# Designing a minibinder against ribosomal RNA small subunit methyltransferase G

How can one small protein satisfy both greasy side chains, which favor burial, and polar backbone groups, which need hydrogen-bond partners once water is displaced? That was the problem posed by a site on ribosomal RNA small subunit methyltransferase G from Thermotogota, where a largely hydrophobic helix lay near a strand. All structures and binding effects here were computed, and none was tested by experiment.

The target sequence: MNLILTTDKKEKIEKYLRLLISSKHNLTAIKDLSEAYQKHFLDVALPLSNILLEGDFIDIGTGGGVPGVLCAILFPDSRWTLLDSVRKKVQEVERFVNELGLTNVRVLHQRVEEHAKTCKCGYDGAFLRAVTRADICLEYAAPLLRMNGKVYLYKGPSWQNEKSFADIAAELLGLSFEQTIRYQLEDGSNRNLIIYKKIKETPVKYPRRVGLALKRPLGGN

The starting binder, 90 residues long: GEETVSKPINDGKIYIKFTENDDGTGTFTVKVKNNEIVIEFPKENFDEDFEKKFANAVKFLAEENGIEFDEEEAEKAIKKLFKEYIKLLK

Predicted structure:
């Protein structure tokens, strides 16, 4: 399904952004609605404008619900799991989902490594924004993906410094680099959506035990 | 060098472009006001729906900037510009 902004979606997007910026749990440093529209909503939506999202998706490290809540609004026929290890963030995002009336979202308080023990190959796609270095993100995502599923990484302009690490990890995980979509926000900020596709089964040892991906990234140092 | 074909559409309010990069990849760019989307594609992966995929990016950016446009006309413009781009590759 192509990205179409109906009046209902626009109203839910504005309501979500207002909930996000007014939250007492400091889920974002942004307090201005116009800035939140650019740096949260358009940051998520611009690179997805020509992408079809169907099926089951996970937002790993969802934080205040970016990108997961926005994607669930934009693609109402898709199903979203919003995962975070911080209980207060999960509770606040659950409140947002309820206030927005979103029926295609569940929010989970869990470490991604523990989630993977019960949900291997359960998702068509995994989204990660502002989480960590790309190779580590790929280790978190790959075990969760069905064959031909995709990892979607939101990255800034320094992403190219991480690409070699990511490609090394991807080979080990059964992923292949597919595409980069570059985009620019109103303030001139350069952004990237990087897409890897699962083309081979991920070895069962991944993800490694909690914390190991950060300590000894698959792409090296 | 980089080779480019480009076209202003909708009375110059929307700028679209195809670029052949030095590494053999192509890019499609749409720019409206201060917003821009650049989609990299390998030359061998053109499917039958590429005009529609790129037109969706144009439609989204135009609507976000309050610009009225015809989706069918955008698809036609992209298709025509892509034919010019393919001629550059010869």
């Amino acid at each position: 399904m192509n990205l179409i902004l109906t009046t209902d979606k626009k109203e839910k997007i504005e309501k979500y952004l207002r909930l996000l910026i007014s939250s007492k749990h400091n889920l974002t440093a942004i307090k201005d609605l116009s800035e939140a529209y650019q740096k949260h909503f358009l940051d998520v939506a611009l690179p997805l404008s020509n992408i079809l999202l169907e099926g089951d998706f996970i937002d790993i490290g969802t934080g205040g619900g970016v990108p997961g809540v926005l994607c669930a609004i934009l693609f109402p026929d898709s199903r979203w799991t919003l995962l975070d290890s911080v209980r207060k963030k999960v509770q606040e995002v659950e409140r947002f989902v309820n206030e927005l009336g979103l029926t295609n979202v569940r929010v989970l308080h869990q470490r991604v490594e523990e989630h993977a023990k019960t949900c291997k190959c359960g998702y068509d796609g995994a989204f990660l924004r502002a989480v960590t270095r790309a190779d580590i993100c790929l280790e978190y995502a790959a075990p969760l993906l069905r064959m031909n599923g995709k990892v979607y990484l939101y990255k800034g302009p320094s992403w190219q410094n991480e690409k070699s690490f990511a490609d090394i990890a991807a080979e080990l995980l059964g992923l292949s680099f597919e595409q980069t979509i570059r985009y620019q926000l109103e303030d001139g900020s350069n952004r990237n959506l990087i897409i890897y596709k699962k083309i081979k089964e991920t070895p069962v040892k991944y993800p490694r035990r909690v914390g190991l991906a950060l300590k000894r990234p698959l792409g090296g140092n | 060098g980089e080779e480019t074909v480009s076209k202003p559409i909708n009375d110059g309010k929307i700028y679209i472009k195809f670029t052949e990069n030095d590494d053999g990849t192509g890019t499609f760019t749409v720019k409206v006001k201060n917003n821009e989307i650049v989609i990299e594609f390998p030359k061998e992966n053109f499917d039958e729906d590429f005009e529609k995929k790129f037109a969706n990016a144009v439609k989204f950016l135009a609507e976000e900037n309050g610009i009225e446009f015809d989706e069918e006309e955008a698809e036609k413009a992209i298709k025509k510009l892509f034919k010019e781009y393919i001629k550059l590759l010869k």

Initially, Glu36 and Val38 in the binder's fourth strand made backbone hydrogen bonds with target Gln184 and Arg182, while Ile37 rested against target Leu46. The binder's first helix contributed Asn56, Phe60 and Glu64. Each candidate was compared with its parent, the best design up to that point.

## 1. Thr27 to Ala, Glu40 to His, Lys53 to Ser and Asn56 to Ser

Together, these four swaps gave a predicted loss. In the parent, binder Glu40 on the fourth strand hydrogen-bonded through its backbone to target Gln179, and Asn56 on the first helix bonded to target Asn2. Binder Thr27 and Lys53 only grazed target Arg182 and Asn50, respectively. The candidate could not be placed reliably, and no single swap could be blamed.

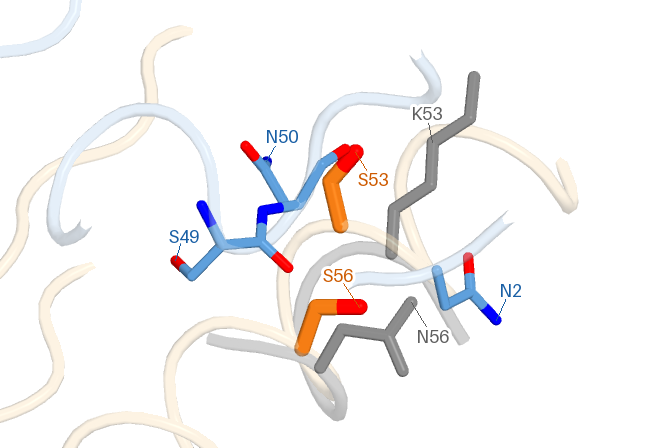
Asn56 to Ser and Lys53 to Ser, overlaid on the parent's pose near target Asn2, Ser49 and Asn50, with old side chains gray, new ones orange and target residues blue. These views use one predicted model apiece and draw its polar contacts as dashes; the description keeps to bonds found in a majority of the models.

## 2. Asn34 to Ser

Swapping Asn34 to Ser in a binder loop left predicted binding essentially unchanged. Both side chains lay against target Glu186, suggesting that either small polar residue could serve. The parent stayed.

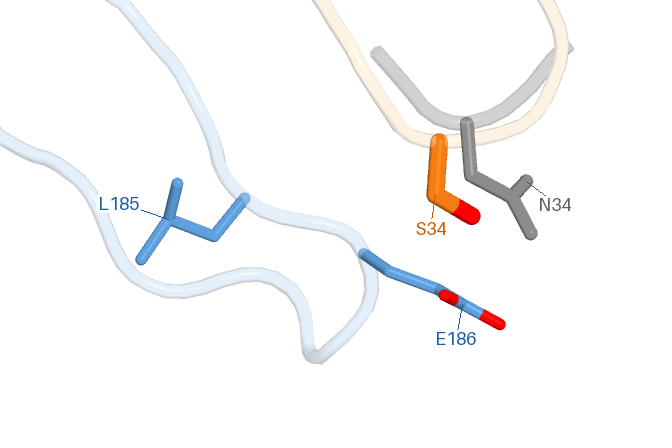
Asn34 to Ser beside target Leu185 and Glu186.

## 3. Phe60 to Met

With Phe60 swapped to Met in its first helix, the binder was predicted to bind worse. The ring had nestled among target Leu3, Leu5, Phe41, Leu42, Ala45, Leu46 and Ser49. Methionine is also hydrophobic, but its flexible chain may have covered this broad patch less well. The candidate yielded no dependable pose to check that idea.

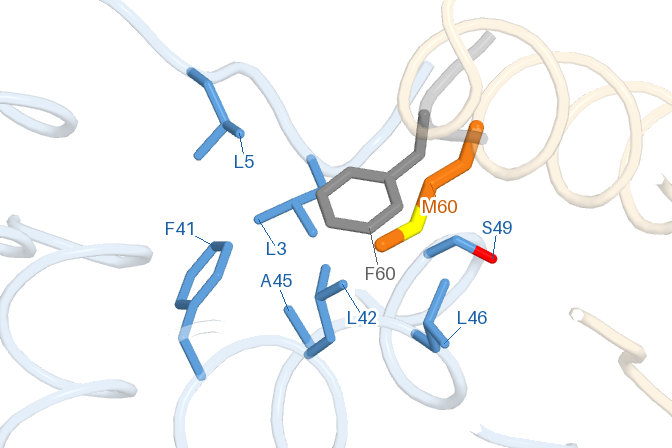
Phe60 to Met among target Leu3, Leu5, Phe41, Leu42 and Leu46.

## 4. Ile39 to Lys

Ile39 to Lys, on the binder's fourth strand, was computed to be unfavorable. Isoleucine had only brushed target Asn50, Gln179 and Ile181, and the lysine candidate's placement was uncertain. Perhaps a charge was costly where the approaching target would limit access to water.

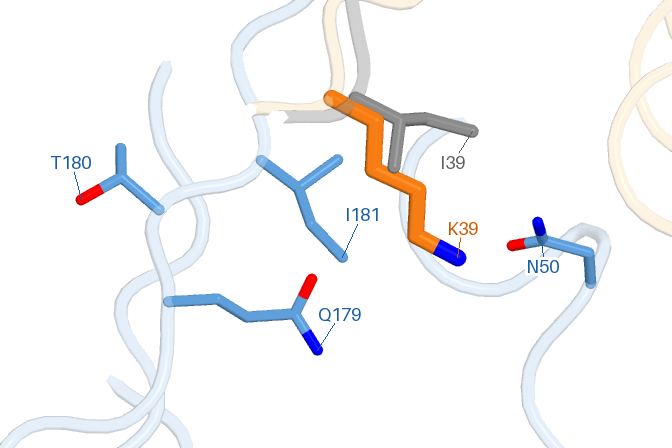
Ile39 to Lys near target Asn50, Gln179 and Ile181.

## 5. Phe41 to Met

A large predicted gain followed the swap of Phe41 to Met, farther along that strand. Phenylalanine had made no consistent target contact, whereas methionine settled against target Gln179. Its binder neighbors gained too: Ile39 packed against target Ile181, Glu40 paired backbones with target Thr180, and loop residue Asn45 hydrogen-bonded to the backbone of target Glu178.

The more pliable side chain probably let this end of the strand seat closer to the target. This candidate became the parent.

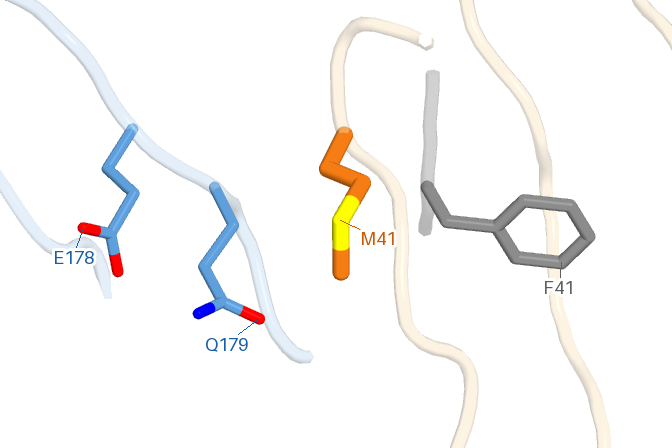
Phe41 to Met beside target Glu178 and Gln179.

## 6. Asp11 to Gly, Asn34 to Lys, Lys53 to Asn and Asn56 to Ser

Predicted binding improved with these four swaps. On the binder's first helix, Asn53 kept lysine's contact with target Asn50 and added a hydrogen bond to target Asn2. Binder Ser56 stayed against that same Asn2 and bonded to its backbone. In the binder's loops, position 11 remained out of steady contact and position 34 only skimmed the target.

The short polar helix residues offered a plausible explanation, although no swap was tested alone. Ser56 had also appeared in the first candidate, in different company and with the opposite outcome. All four were carried forward.

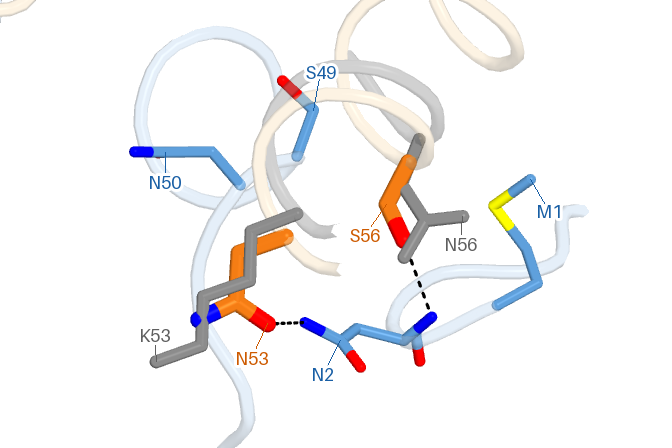
Asn56 to Ser and Lys53 to Asn near target Met1, Asn2, Ser49 and Asn50.

## 7. Ile39 to Phe, Glu40 to Arg, Pro42 to Val and Glu64 to Asp

The modelled interaction became much weaker with this combination. Along the parent's fourth strand, Ile39 had contacted target Asn50 and Ile181, Glu40 had formed a salt bridge with target Arg182, and Pro42 had leaned on target Phe177. From the helix, binder Glu64 had hydrogen-bonded to target Tyr37.

Arginine could have turned the salt bridge into repulsion, phenylalanine could have crowded the strand, and aspartate might have fallen short of the tyrosine. Without a trustworthy pose, these remained guesses.

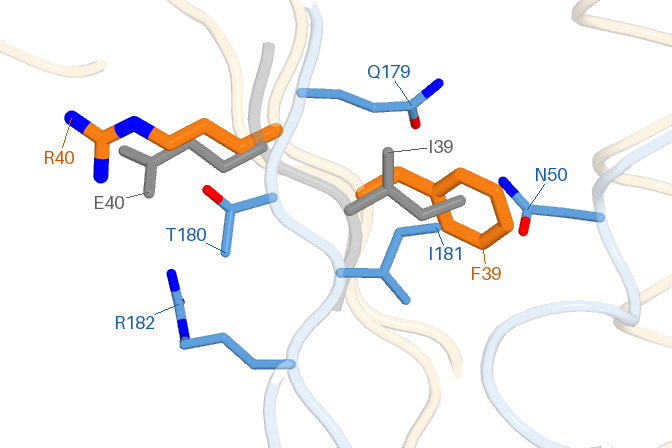
Glu40 to Arg and Ile39 to Phe, overlaid on the parent's pose near target Asn50, Ile181 and Arg182.

## 8. Ile37 to Pro, Pro42 to Lys, Phe60 to Tyr and Glu64 to Val

This candidate was predicted to bind far worse, and its position on the target was unresolved. All four original binder residues had made contacts: Ile37 with target Leu46, Pro42 with Phe177, Phe60 with the leucine-rich patch, and Glu64 with Tyr37 and Leu42.

Proline lacks a backbone NH and may have distorted the strand at position 37. Tyrosine brought a hydroxyl to a greasy site, and valine's side chain could not hydrogen-bond. Any of the swaps might have contributed.

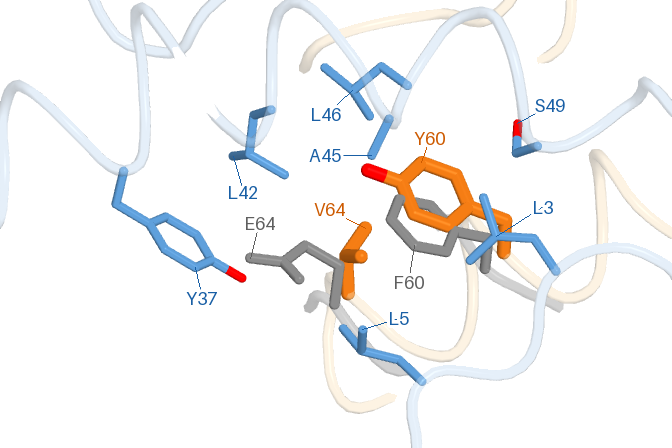
Phe60 to Tyr and Glu64 to Val, overlaid on the parent's pose near target Leu3, Leu5, Tyr37, Leu42 and Leu46.

## 9. Ile39 to Val

Trimming binder Ile39 to Val produced a large predicted loss. Valine still reached target Ile181 but no longer Asn50. Elsewhere, binder Pro42 lost target Phe177, Asn45 lost its bond to target Glu178, and Lys59 lost target Met1, although Phe60 picked up target Phe41.

Isoleucine apparently bridged two parts of the target, so removing a single carbon may have shifted how the whole binder sat.

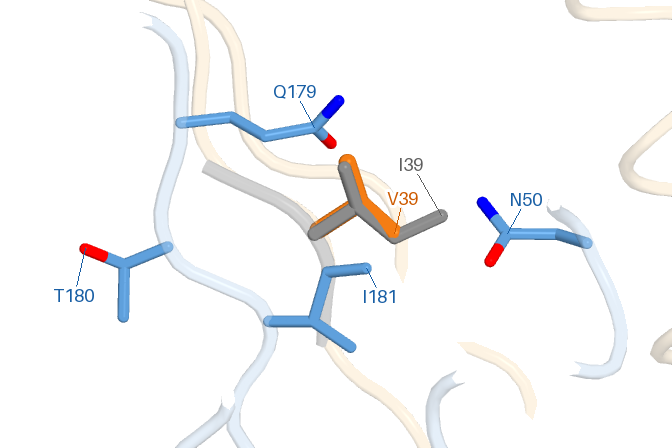
Ile39 to Val near target Asn50 and Ile181.

## 10. Ala74 to Ile

Ala74 to Ile, in the binder's second helix, was computed to be favorable. Neither residue made steady contact with the target, so the contacts did not explain the result. Better packing within the binder was one possibility. Ile74 joined the parent.

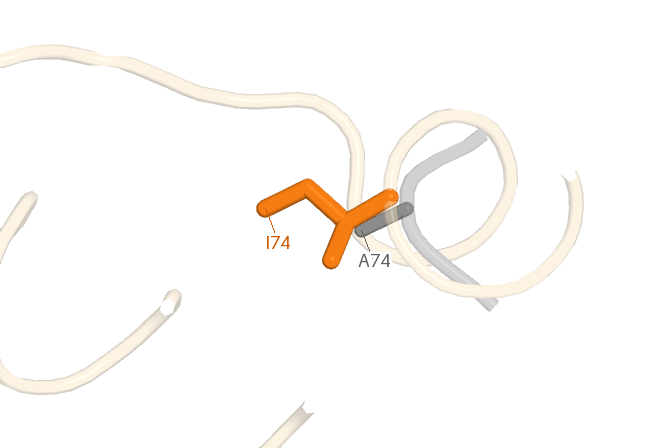
Ala74 to Ile, with no target residue close enough to draw.

## 11. Glu36 to Asp, Glu40 to Asp, Asn45 to Tyr and Phe60 to Trp

These swaps sharply reduced predicted binding, and no reliable complex emerged. Binder Glu36 had been marginal by this stage, but Glu40 had held the salt bridge to target Arg182, Asn45 had bonded to the backbone of target Phe177 and Glu178, and Phe60 had covered the hydrophobic patch.

Aspartate may have been too short for the bridge, and tyrosine or tryptophan too bulky for its site. Their effects could not be separated.

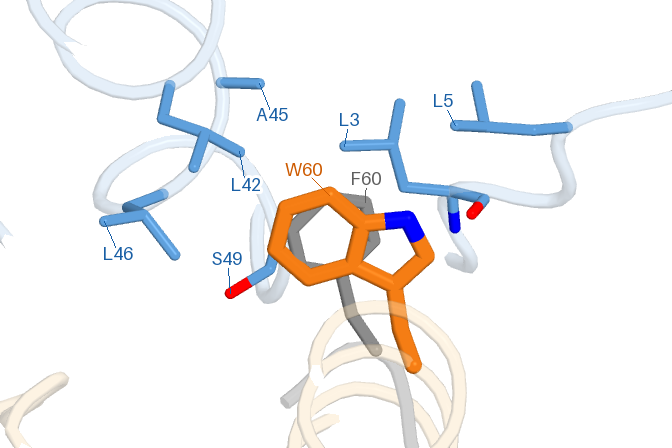
Phe60 to Trp among target Leu3, Leu5, Leu42, Ala45 and Leu46.

## 12. Ile39 to Arg

Swapping binder Ile39 to Arg made the modelled interaction far weaker. Arginine found a hydrogen bond to target Gln179 but gave up the packing against Asn50 and Ile181, and binder Ser56 no longer packed against target Asn2. The new bond seemingly could not repay the loss of a snug hydrophobic fit, a reading consistent with the lysine and valine results.

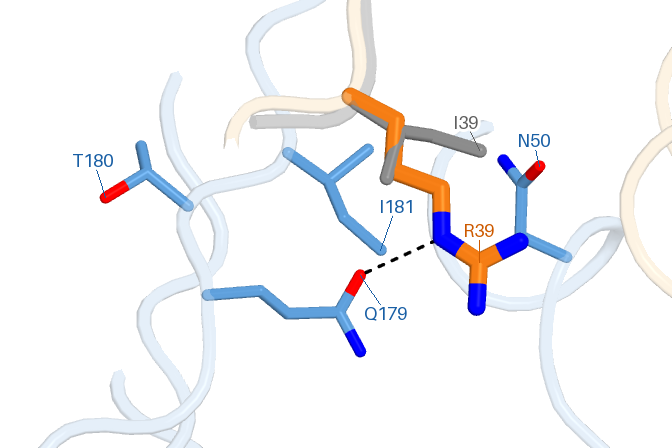
Ile39 to Arg near target Asn50, Gln179 and Ile181.

## 13. Asn53 to Leu

A predicted loss came from swapping Asn53 to Leu in the binder's first helix. Leucine preserved the contact with target Asn50 but could not hydrogen-bond to Asn2. Because the two side chains are similar in size, the polar amide was probably what mattered.

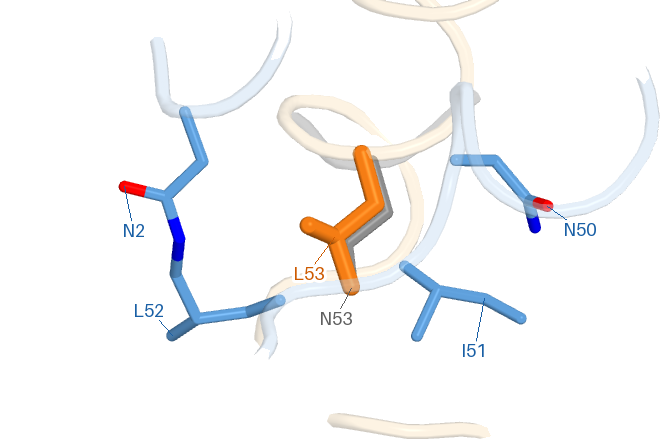
Asn53 to Leu near target Asn2 and Asn50.

## 14. Glu36 to Gln

The candidate with Glu36 swapped to Gln was predicted to bind about as well as its parent. Either residue, early in the binder's fourth strand, made only glancing contact with target Arg182, Tyr183 and Gln184. The charge appeared dispensable, and the swap was not kept.

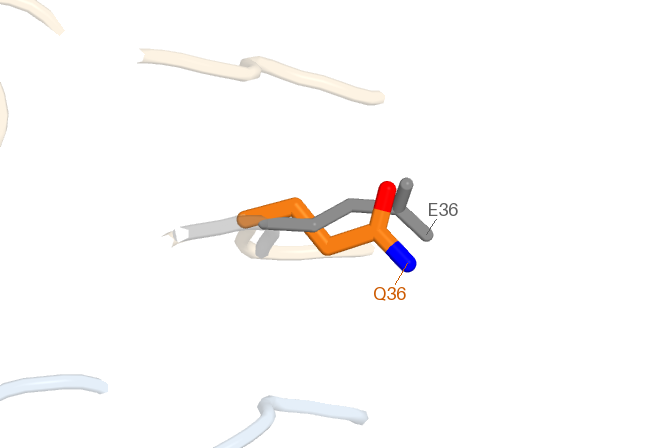
Glu36 to Gln, with no target residue near enough to be shown.

## 15. Thr27 to Ile

Thr27 to Ile, on the binder's third strand, made no appreciable difference to predicted binding. Neither side chain consistently reached the target. Binder Glu40 gained packing against target Arg182, and binder Phe54 a backbone hydrogen bond to target Asn50, yet the extra contacts brought no clear benefit. The parent was retained.

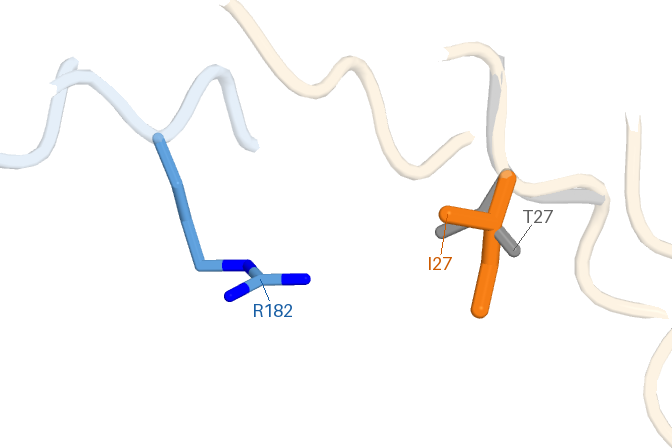
Thr27 to Ile with target Arg182.

## The final design and what the target wants

Candidate 10 was the best overall and was predicted to bind far better than the start. It carried Asp11 to Gly, Asn34 to Lys, Phe41 to Met, Lys53 to Asn, Asn56 to Ser and Ala74 to Ile.

Its sequence: GEETVSKPINGGKIYIKFTENDDGTGTFTVKVKKNEIVIEMPKENFDEDFEKNFASAVKFLAEENGIEFDEEEIEKAIKKLFKEYIKLLK

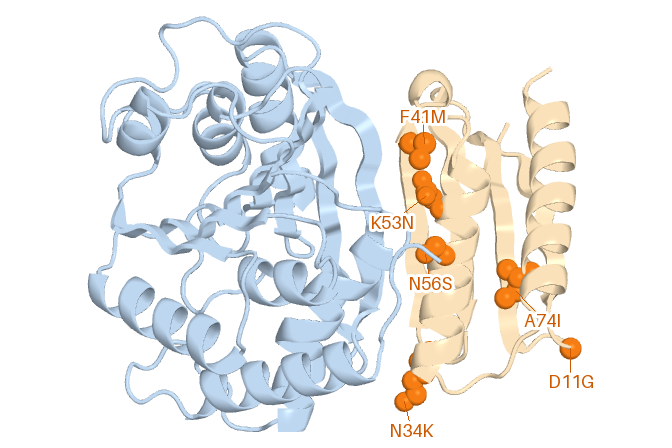
The final complex, with the target pale blue, the binder pale orange and side chains that differ from the start as orange spheres.

The predictions favored a binder strand paired through Val38 and Glu40 with target Arg182 and Thr180. The clearest binder preferences were isoleucine at 39 and flexible methionine at 41. Ile37, acidic Glu40, Pro42 and Asn45 also made contacts but were changed only in groups.

On the binder's first helix, the predictions favored phenylalanine at 60 for the leucine-rich patch and a hydrogen-bonding amide at 53, accompanied by small polar Ser56 near target Asn2 and Glu64 reaching target Tyr37. Away from the interface, they preferred isoleucine to alanine at 74.

They disfavored shortening or charging binder position 39, replacing Phe60 with methionine, making position 53 hydrophobic, and the combinations that altered Glu40.